Researcher: The target is a polyketide cyclase from Saccharibacillus.

Target sequence: MNGYRFVSDWMLETSAEALWRLIEEPEQADWWRGCCIRKIKSGPSGDGIGDEYLTVIRSRMLYKLAFTARIVEKRSPNLIELRADGHLEGSGRLEFEQVGDCTRVRYTWEVRTKKRWMNLWAPFFRPAFVWNHNRVMADCIEGLTRRLGVRLVQPGMAE

Starting minibinder sequence: SAFEYLKILASAIWKLGELYDKGKVDEKVQEEDVKNVEKIKKKIRAGEDASKDLKEAIARIQKIVDEANQ

Computed backbone of the complex, before any changes:
């Protein structure tokens, strides 16, 4: 099985609504180092469900991660779920839970690749891919906290 | 270090995968790579040094990538 499941868990000194306002307009993600997001399709209902975004993440390694993210669930200010298709296939779930003056941010990313080269080299590729994912997510939370001017209370990334 | 070689290898594998998706690399070429992966796996499981084999795998993949981009 060449699937990957990542869980990132952070606590930020901000409200869920402040996070939501920044995340809900992802084409303006200038705060996320190496990430370019462009909306390519609008869903039928105007509520964001069915929206599709082309996402290109330039990793700190020499490869680019490109996929289309289709929004399948969006419940402000607490939940976004997406399906990914492209270099990676799978699903993502972003959850915000207000806890006092802070918001818990949990991101679950479950993906697999159909590329035969990655399946062949999986024993050697997997540790590097996991490391790169953790770096990409660290860049995300660093950019997010800087843009909002808030503190990260408890890093949820593996160290 | 061994981890640095793994990062280089991962980047090369990813690039090769992109070329496969674009139809620029023949899938048939992978049989030699299967043998190389199994050789490296055996060495690592036996506690042997696989650094030379890892370097050779990286060089082979990079050569395929370079030729496909010409």
């Amino acid at each position: 099985m060449n699937g990957y499941r990542f869980v990132s868990d952070w606590m930020l000194e901000t409200s869920a609504e402040a996070l939501w306002r920044l995340i809900e307009e992802p084409e303006q993600a200038d705060w996320w180092r190496g990430c370019c997001i462009r909306k390519i399709k609008s869903g039928p209902s105007g509520d964001g469900i069915g929206d599709e975004y082309l996402t290109v993440i330039r990793s700190r390694m020499l490869y680019k991660l490109a996929f289309t993210a289709r929004i399948v669930e969006k419940r402000s200010p607490n939940l976004i779920e997406l399906r990914a298709d492209g270099h990676l296939e799978g699903s993502g779930r972003l959850e915000f839970e207000q806890v006092g003056d802070c918001t818990r941010v949990r991101y679950t990313w479950e993906v697999r690749t159909k590329k035969r080269w990655m399946n062949l080299w999986a024993p050697f590729f997997r540790p590097a891919f996991v490391w790169n994912h953790n770096r990409v997510m660290a860049d995300c939370i660093e950019g997010l906290t800087r843009r909002l001017g808030v503190r990260l209370v408890q890093p949820g990334m593996a160290e | 270090s061994a981890f640095e070689y793994l990062k280089i290898l991962a980047s090369a594998i990813w690039k090769l995968g992109e070329l496969y998706d674009k139809g620029k690399v023949d899938e048939k070429v992978q049989e030699e790579d299967v043998k190389n992966v199994e050789k490296i796996k055996k060495k690592i499981r036996a506690g042997e040094d696989a650094s030379k084999d890892l370097k050779e795998a990286i060089a082979r993949i990079q050569k395929i990538v370079d030729e496909a981009n010409q």

Modeller: All structures and binding effects here are predictions, so experiments might show something different.

Researcher: What does A10S do in the binder's first helix?

Modeller: Ala10 has no contacts to go by, since the starting design has no reliable placement on the target. The substitution is expected to help greatly, and this design becomes the parent, on which further substitutions are made. Ser10 hydrogen bonds to the backbone of target Met61 and rests against target Tyr63 and Phe125. Its small hydroxyl probably anchors the helix without crowding it.

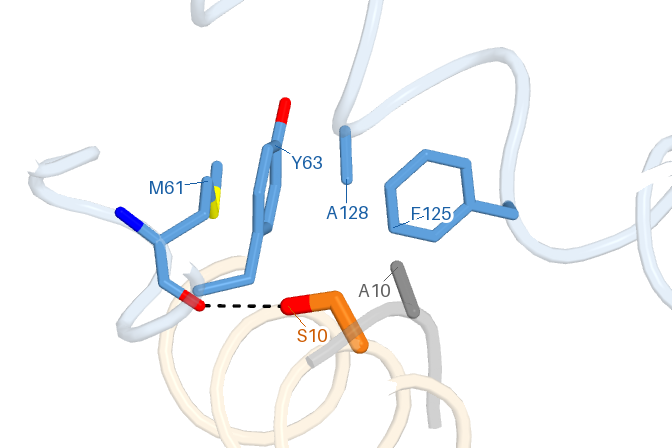
A10S with target Met61, Tyr63 and Phe125, showing the old side chain in gray, the new one in orange and target residues in blue. Only one of the repeated predictions is pictured each time, with dashes for its possible hydrogen bonds; the text follows the consensus of the predictions, so the two can differ.

Researcher: And K7L, D21M and I44Y together?

Modeller: Lys7 lies against target Met61 and Leu62, Asp21 forms a salt bridge with target Lys115 and a hydrogen bond to Trp117, and Ile44 grazes target Phe124. The modelled interaction gets much weaker. The binder shifts, bringing Leu7 to target Ala128 and Trp131, and Tyr44 against target Phe124. Met21 cannot keep the salt bridge, which may be part of the cost.

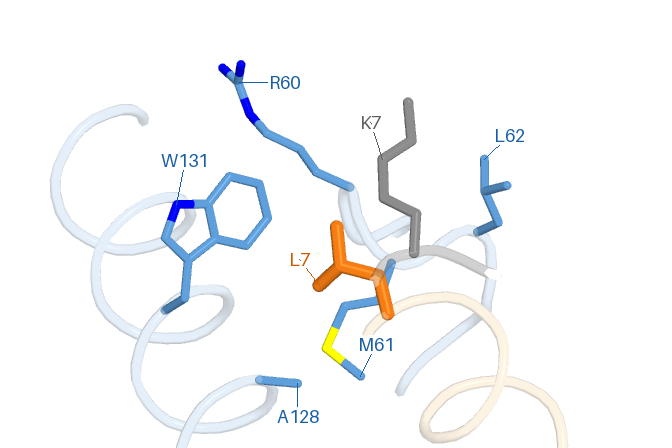
K7L with target Met61, Leu62, Ala128 and Trp131.

Researcher: What about Y20R, V34M and A57K, one in each helix?

Modeller: Tyr20 contacts target Trp117, Val34 meets target Leu120, and Ala57 just reaches target Trp121. This design is far less likely to bind, by the model. It has no dependable placement, so contacts cannot show which substitution is responsible.

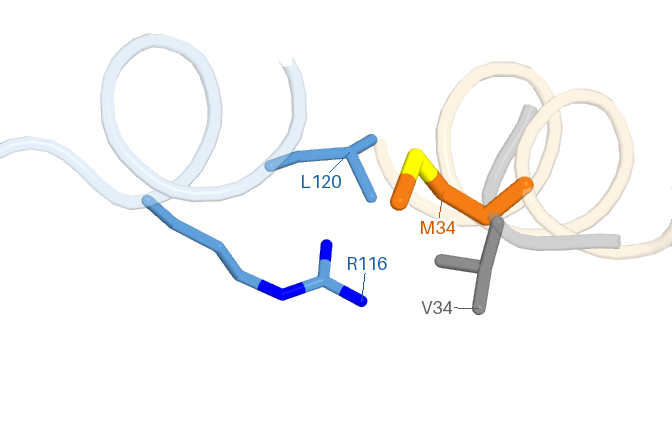
V34M laid onto the parent's pose, with target Arg116 and Leu120.

Researcher: How do S10K, L16Y and D33A fare?

Modeller: Ser10 has its hydrogen bond to target Met61, while Leu16 and Asp33 brush target Trp121 and Leu120, respectively. The combination is expected to hurt badly. Lys10 still touches target Met61 but lacks that bond, Tyr16 has no lasting contact, and Ala33 meets target Trp121. Putting a long, charged side chain into serine's largely hydrophobic surroundings plausibly contributes.

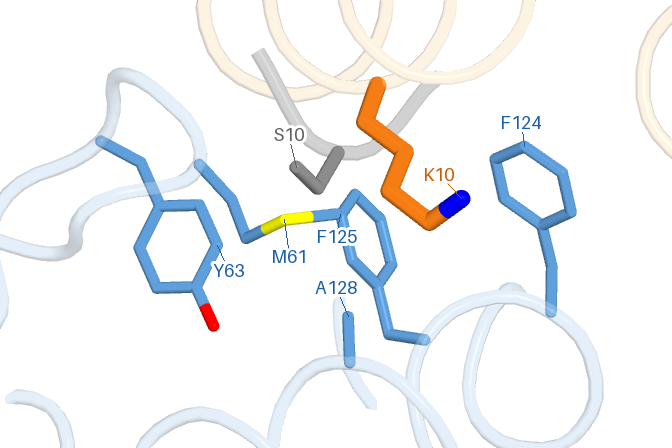
S10K with target Met61, Phe124, Phe125 and Ala128.

Researcher: What happens with G17M, I40W and K41Y?

Modeller: The backbone of Gly17 hydrogen bonds to target Trp117, and Ile40 and Lys41 in the second helix lean on target Phe124. By the model, binding becomes much less likely. No reliable pose emerges. Three bulkier residues may keep the helices from settling against the target.

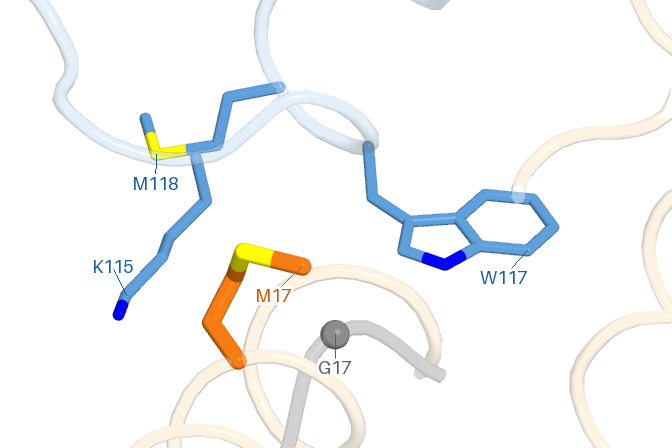
G17M with target Lys115, Trp117 and Met118.

Researcher: And V34S alone, where the valine sits against target Leu120?

Modeller: The modelled interaction weakens sharply. Ser34 hardly reaches that leucine, suggesting that a small polar side chain cannot replace valine's hydrophobic contact.

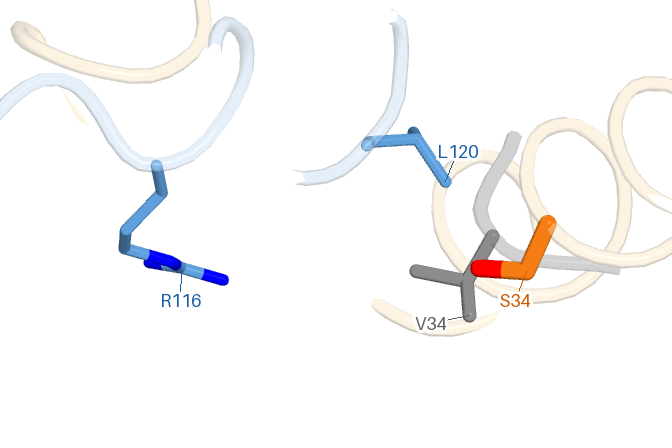
V34S with target Arg116 and Leu120.

Researcher: What comes of Y20M, D21E and E31K?

Modeller: Tyr20 rests on target Trp117, Asp21 links to target Lys115 and Trp117, and Glu31 has no consistent partner. These substitutions are expected to help, and the design becomes the parent. Met20 and Glu21 keep the old contacts, Glu21 adds packing against target Trp117, and Lys31 skims target Leu120. Binder Glu27 also gains a salt bridge with target Arg116. Better charge pairing may contribute, though no single substitution can take the credit.

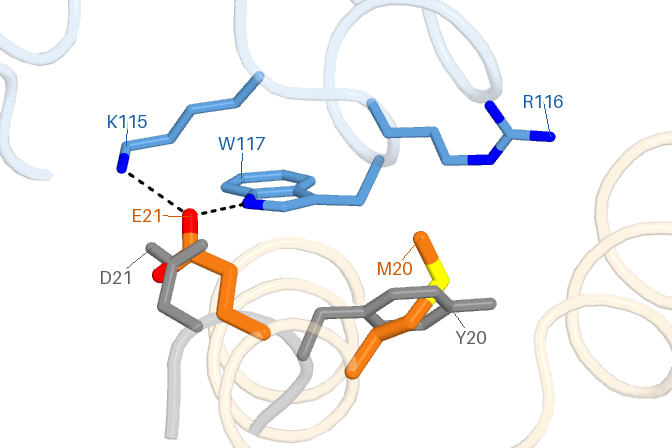
D21E and Y20M with target Lys115, Arg116 and Trp117.

Researcher: Near the binder's N-terminus, what does F3M do?

Modeller: Phe3 lies against target Met61 and Trp131. The modelled interaction stays about the same, so the parent keeps phenylalanine. Met3 only grazes target Met61, while binder Met20 picks up target Leu120. The ring therefore seems dispensable.

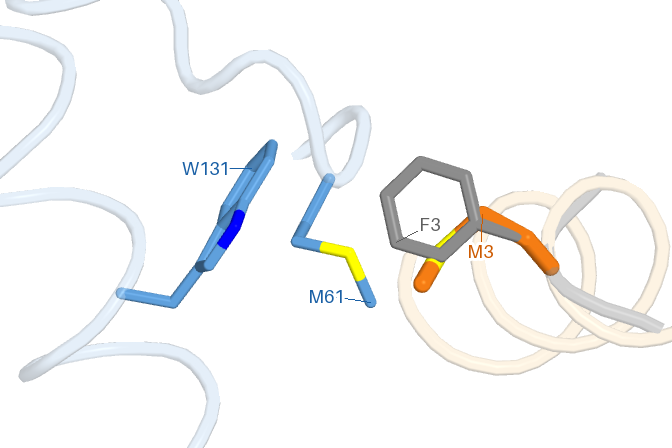
F3M with target Met61 and Trp131.

Researcher: And F3V paired with G17Q?

Modeller: Phe3 has those same two partners, and Gly17 now lightly touches target Trp117. The pair is expected to hurt greatly. Val3 has no steady contact, Gln17 presses on target Trp117 and Trp121, and binder Glu21 loses its salt bridge. Since losing the ring at position 3 is tolerated in F3M, crowding by glutamine seems the likelier cause.

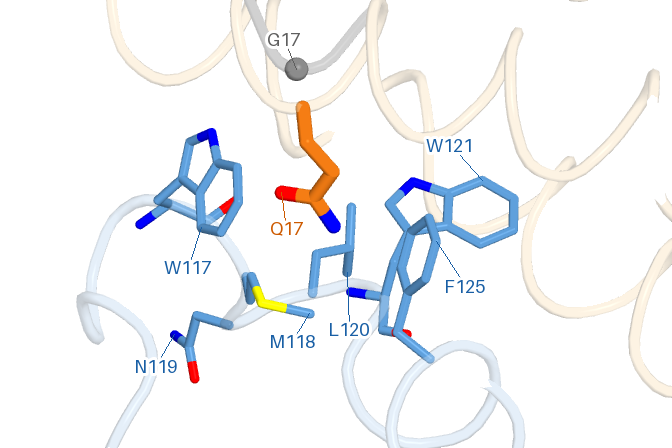
G17Q with target Trp117, Met118 and Trp121.

Researcher: How does the design with M20A and K41L compare?

Modeller: Met20 contacts target Trp117, and Lys41 in this parent hydrogen bonds to the backbone of target Pro123. The modelled interaction gets stronger, and both substitutions pass into the parent. Ala20 makes no regular contact, Leu41 settles against target Phe124, and binder Leu16 gains packing with target Trp121. Leucine plausibly suits the aromatic surface better than lysine, although its effect is not separated from alanine's.

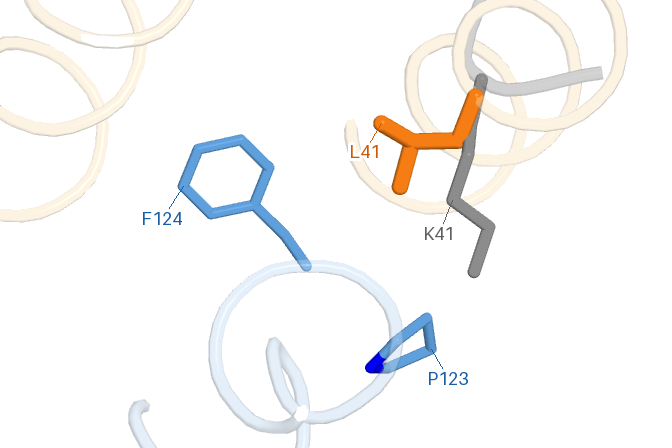
K41L with target Pro123 and Phe124.

Researcher: What about W14F, E21D and E38D?

Modeller: Trp14 nestles among target Tyr63, Trp117, Met118, Phe125 and Phe129. Glu21 engages target Lys115 and Trp117, and Glu38 touches target Pro123. The design is less likely to bind, by the model. Phe14 trades target Phe129 for Leu65, Asp21 keeps the salt bridge without the hydrogen bond, and Asp38 stays on the proline. All three side chains shrink, so lost reach may matter.

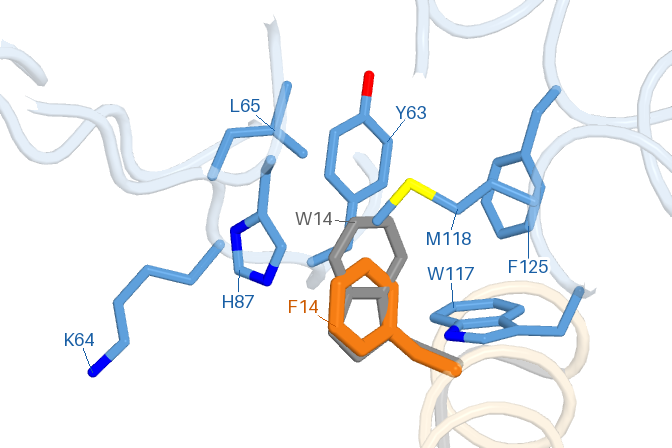
W14F with target Tyr63, Leu65, Trp117, Met118 and Phe125.

Researcher: And L6W, G17T and Q30M?

Modeller: Leu6 skims target Met61 and Phe124, Gly17 brushes target Trp117, and Gln30 rests on target Leu120. Here the modelled interaction becomes far weaker. All three new residues contact the target, with Thr17 against its Trp117, Met118 and Trp121. However, binder Ser10 loses its hydrogen bond and Trp14 loses target Trp117, suggesting that added bulk displaces more useful contacts.

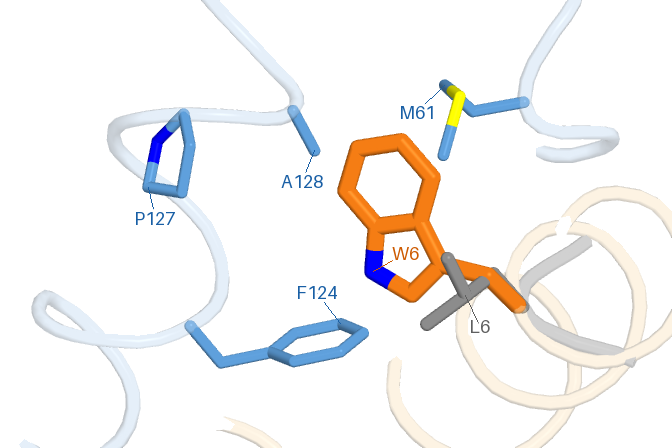
L6W with target Met61, Phe124, Pro127 and Ala128.

Researcher: What does W14F do alone, within that largely aromatic cluster of target residues?

Modeller: It is expected to hurt. Phe14 again reaches target Leu65 but misses Phe129, and binder Glu21 loses its hydrogen bond to target Trp117. Tryptophan's larger ring system probably fills the space better.

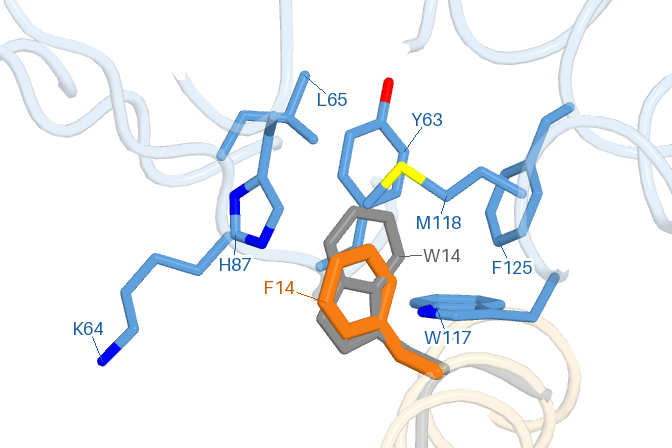
W14F with target Tyr63, Leu65, Trp117 and Phe125.

Researcher: How about G17L and Q30L, replacing the glycine beside target Trp117 and the glutamine on target Leu120?

Modeller: Binding is far less likely, by the model. Leu17 contacts target Trp117, Met118, Trp121 and Phe125, and Leu30 also meets target Trp117, while binder Trp14 loses it. The leucines may be disturbing the fit around Trp14.

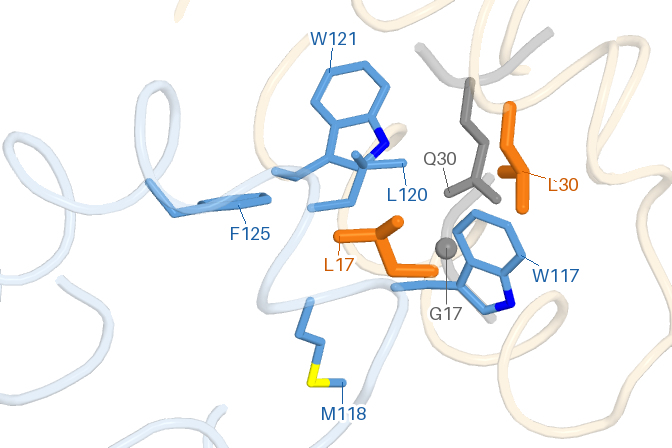
G17L and Q30L with target Trp117, Met118, Leu120, Trp121 and Phe125.

Researcher: And if G17L comes with K31S instead?

Modeller: Gly17 grazes target Trp117, while Lys31 touches target Leu120 and sits near the like-charged target Arg116. This pair is expected to hurt a great deal. Ser31 has no stable contact, Leu17 meets the same four target residues, and binder Trp14 again loses target Trp117. That recurring loss points to crowding at position 17, though no design changes it alone.

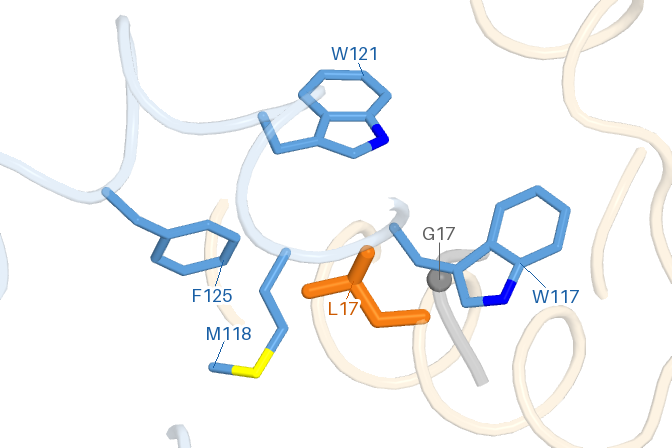
G17L with target Trp117, Met118, Trp121 and Phe125.

Researcher: What does E21D do by itself?

Modeller: Glu21 has a salt bridge to target Lys115 and a hydrogen bond to target Trp117. The design is about as likely to bind, by the model, and the parent is retained. Asp21 drops the hydrogen bond but keeps the salt bridge, so charge appears to matter more than length.

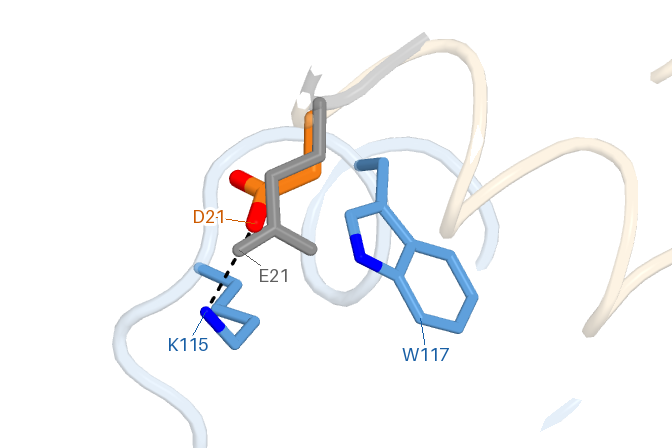
E21D with target Lys115 and Trp117.

Researcher: And L41I, where the leucine leans on target Phe124?

Modeller: The modelled interaction is essentially unchanged, so leucine stays. Ile41 meets the same ring, suggesting that either hydrophobic shape serves. Binder Gln30 gains a hydrogen bond to target Trp121, while Glu21 loses its bond to target Trp117.

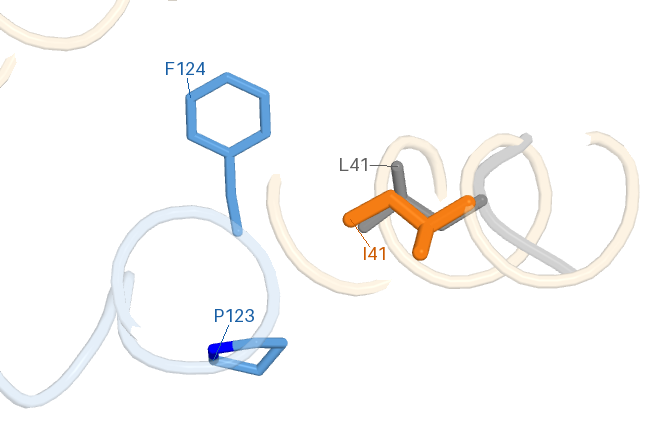
L41I with target Pro123 and Phe124.

Researcher: Which design is best overall?

Modeller: The one carrying A10S, Y20A, D21E, E31K and K41L, which by the model is far more likely to bind than the start.

Its sequence: SAFEYLKILSSAIWKLGELAEKGKVDEKVQKEDVKNVEKILKKIRAGEDASKDLKEAIARIQKIVDEANQ

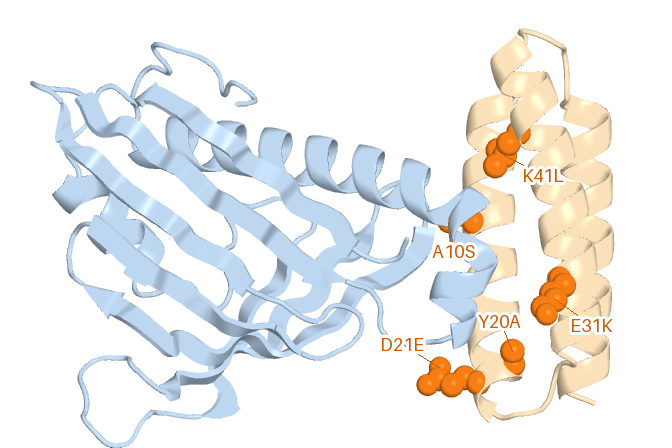
The final complex, with the target pale blue, the binder pale orange and side chains that differ from the start as orange spheres.

Researcher: So what does this target want from a binder?

Modeller: The predictions favor two helices covering its hydrophobic surface around Trp117, Leu120, Trp121, Phe124 and Phe125. On the binder's first helix, they favor serine at 10 to bond with the target's Met61 backbone, tryptophan at 14 to fill the aromatic cluster, and either acidic residue at 21 opposite target Lys115. Binder Leu9, Ile13 and Leu16 add hydrophobic packing.

On the second helix, they favor valine at 34 against target Leu120 and leucine or isoleucine at 41 against target Phe124, with binder Glu27 pairing with target Arg116. They argue against serine at 34 and phenylalanine at 14. On the less direct evidence of combined substitutions, they also favor keeping glycine at 17 and avoiding a long side chain at 10 or an uncharged one at 21.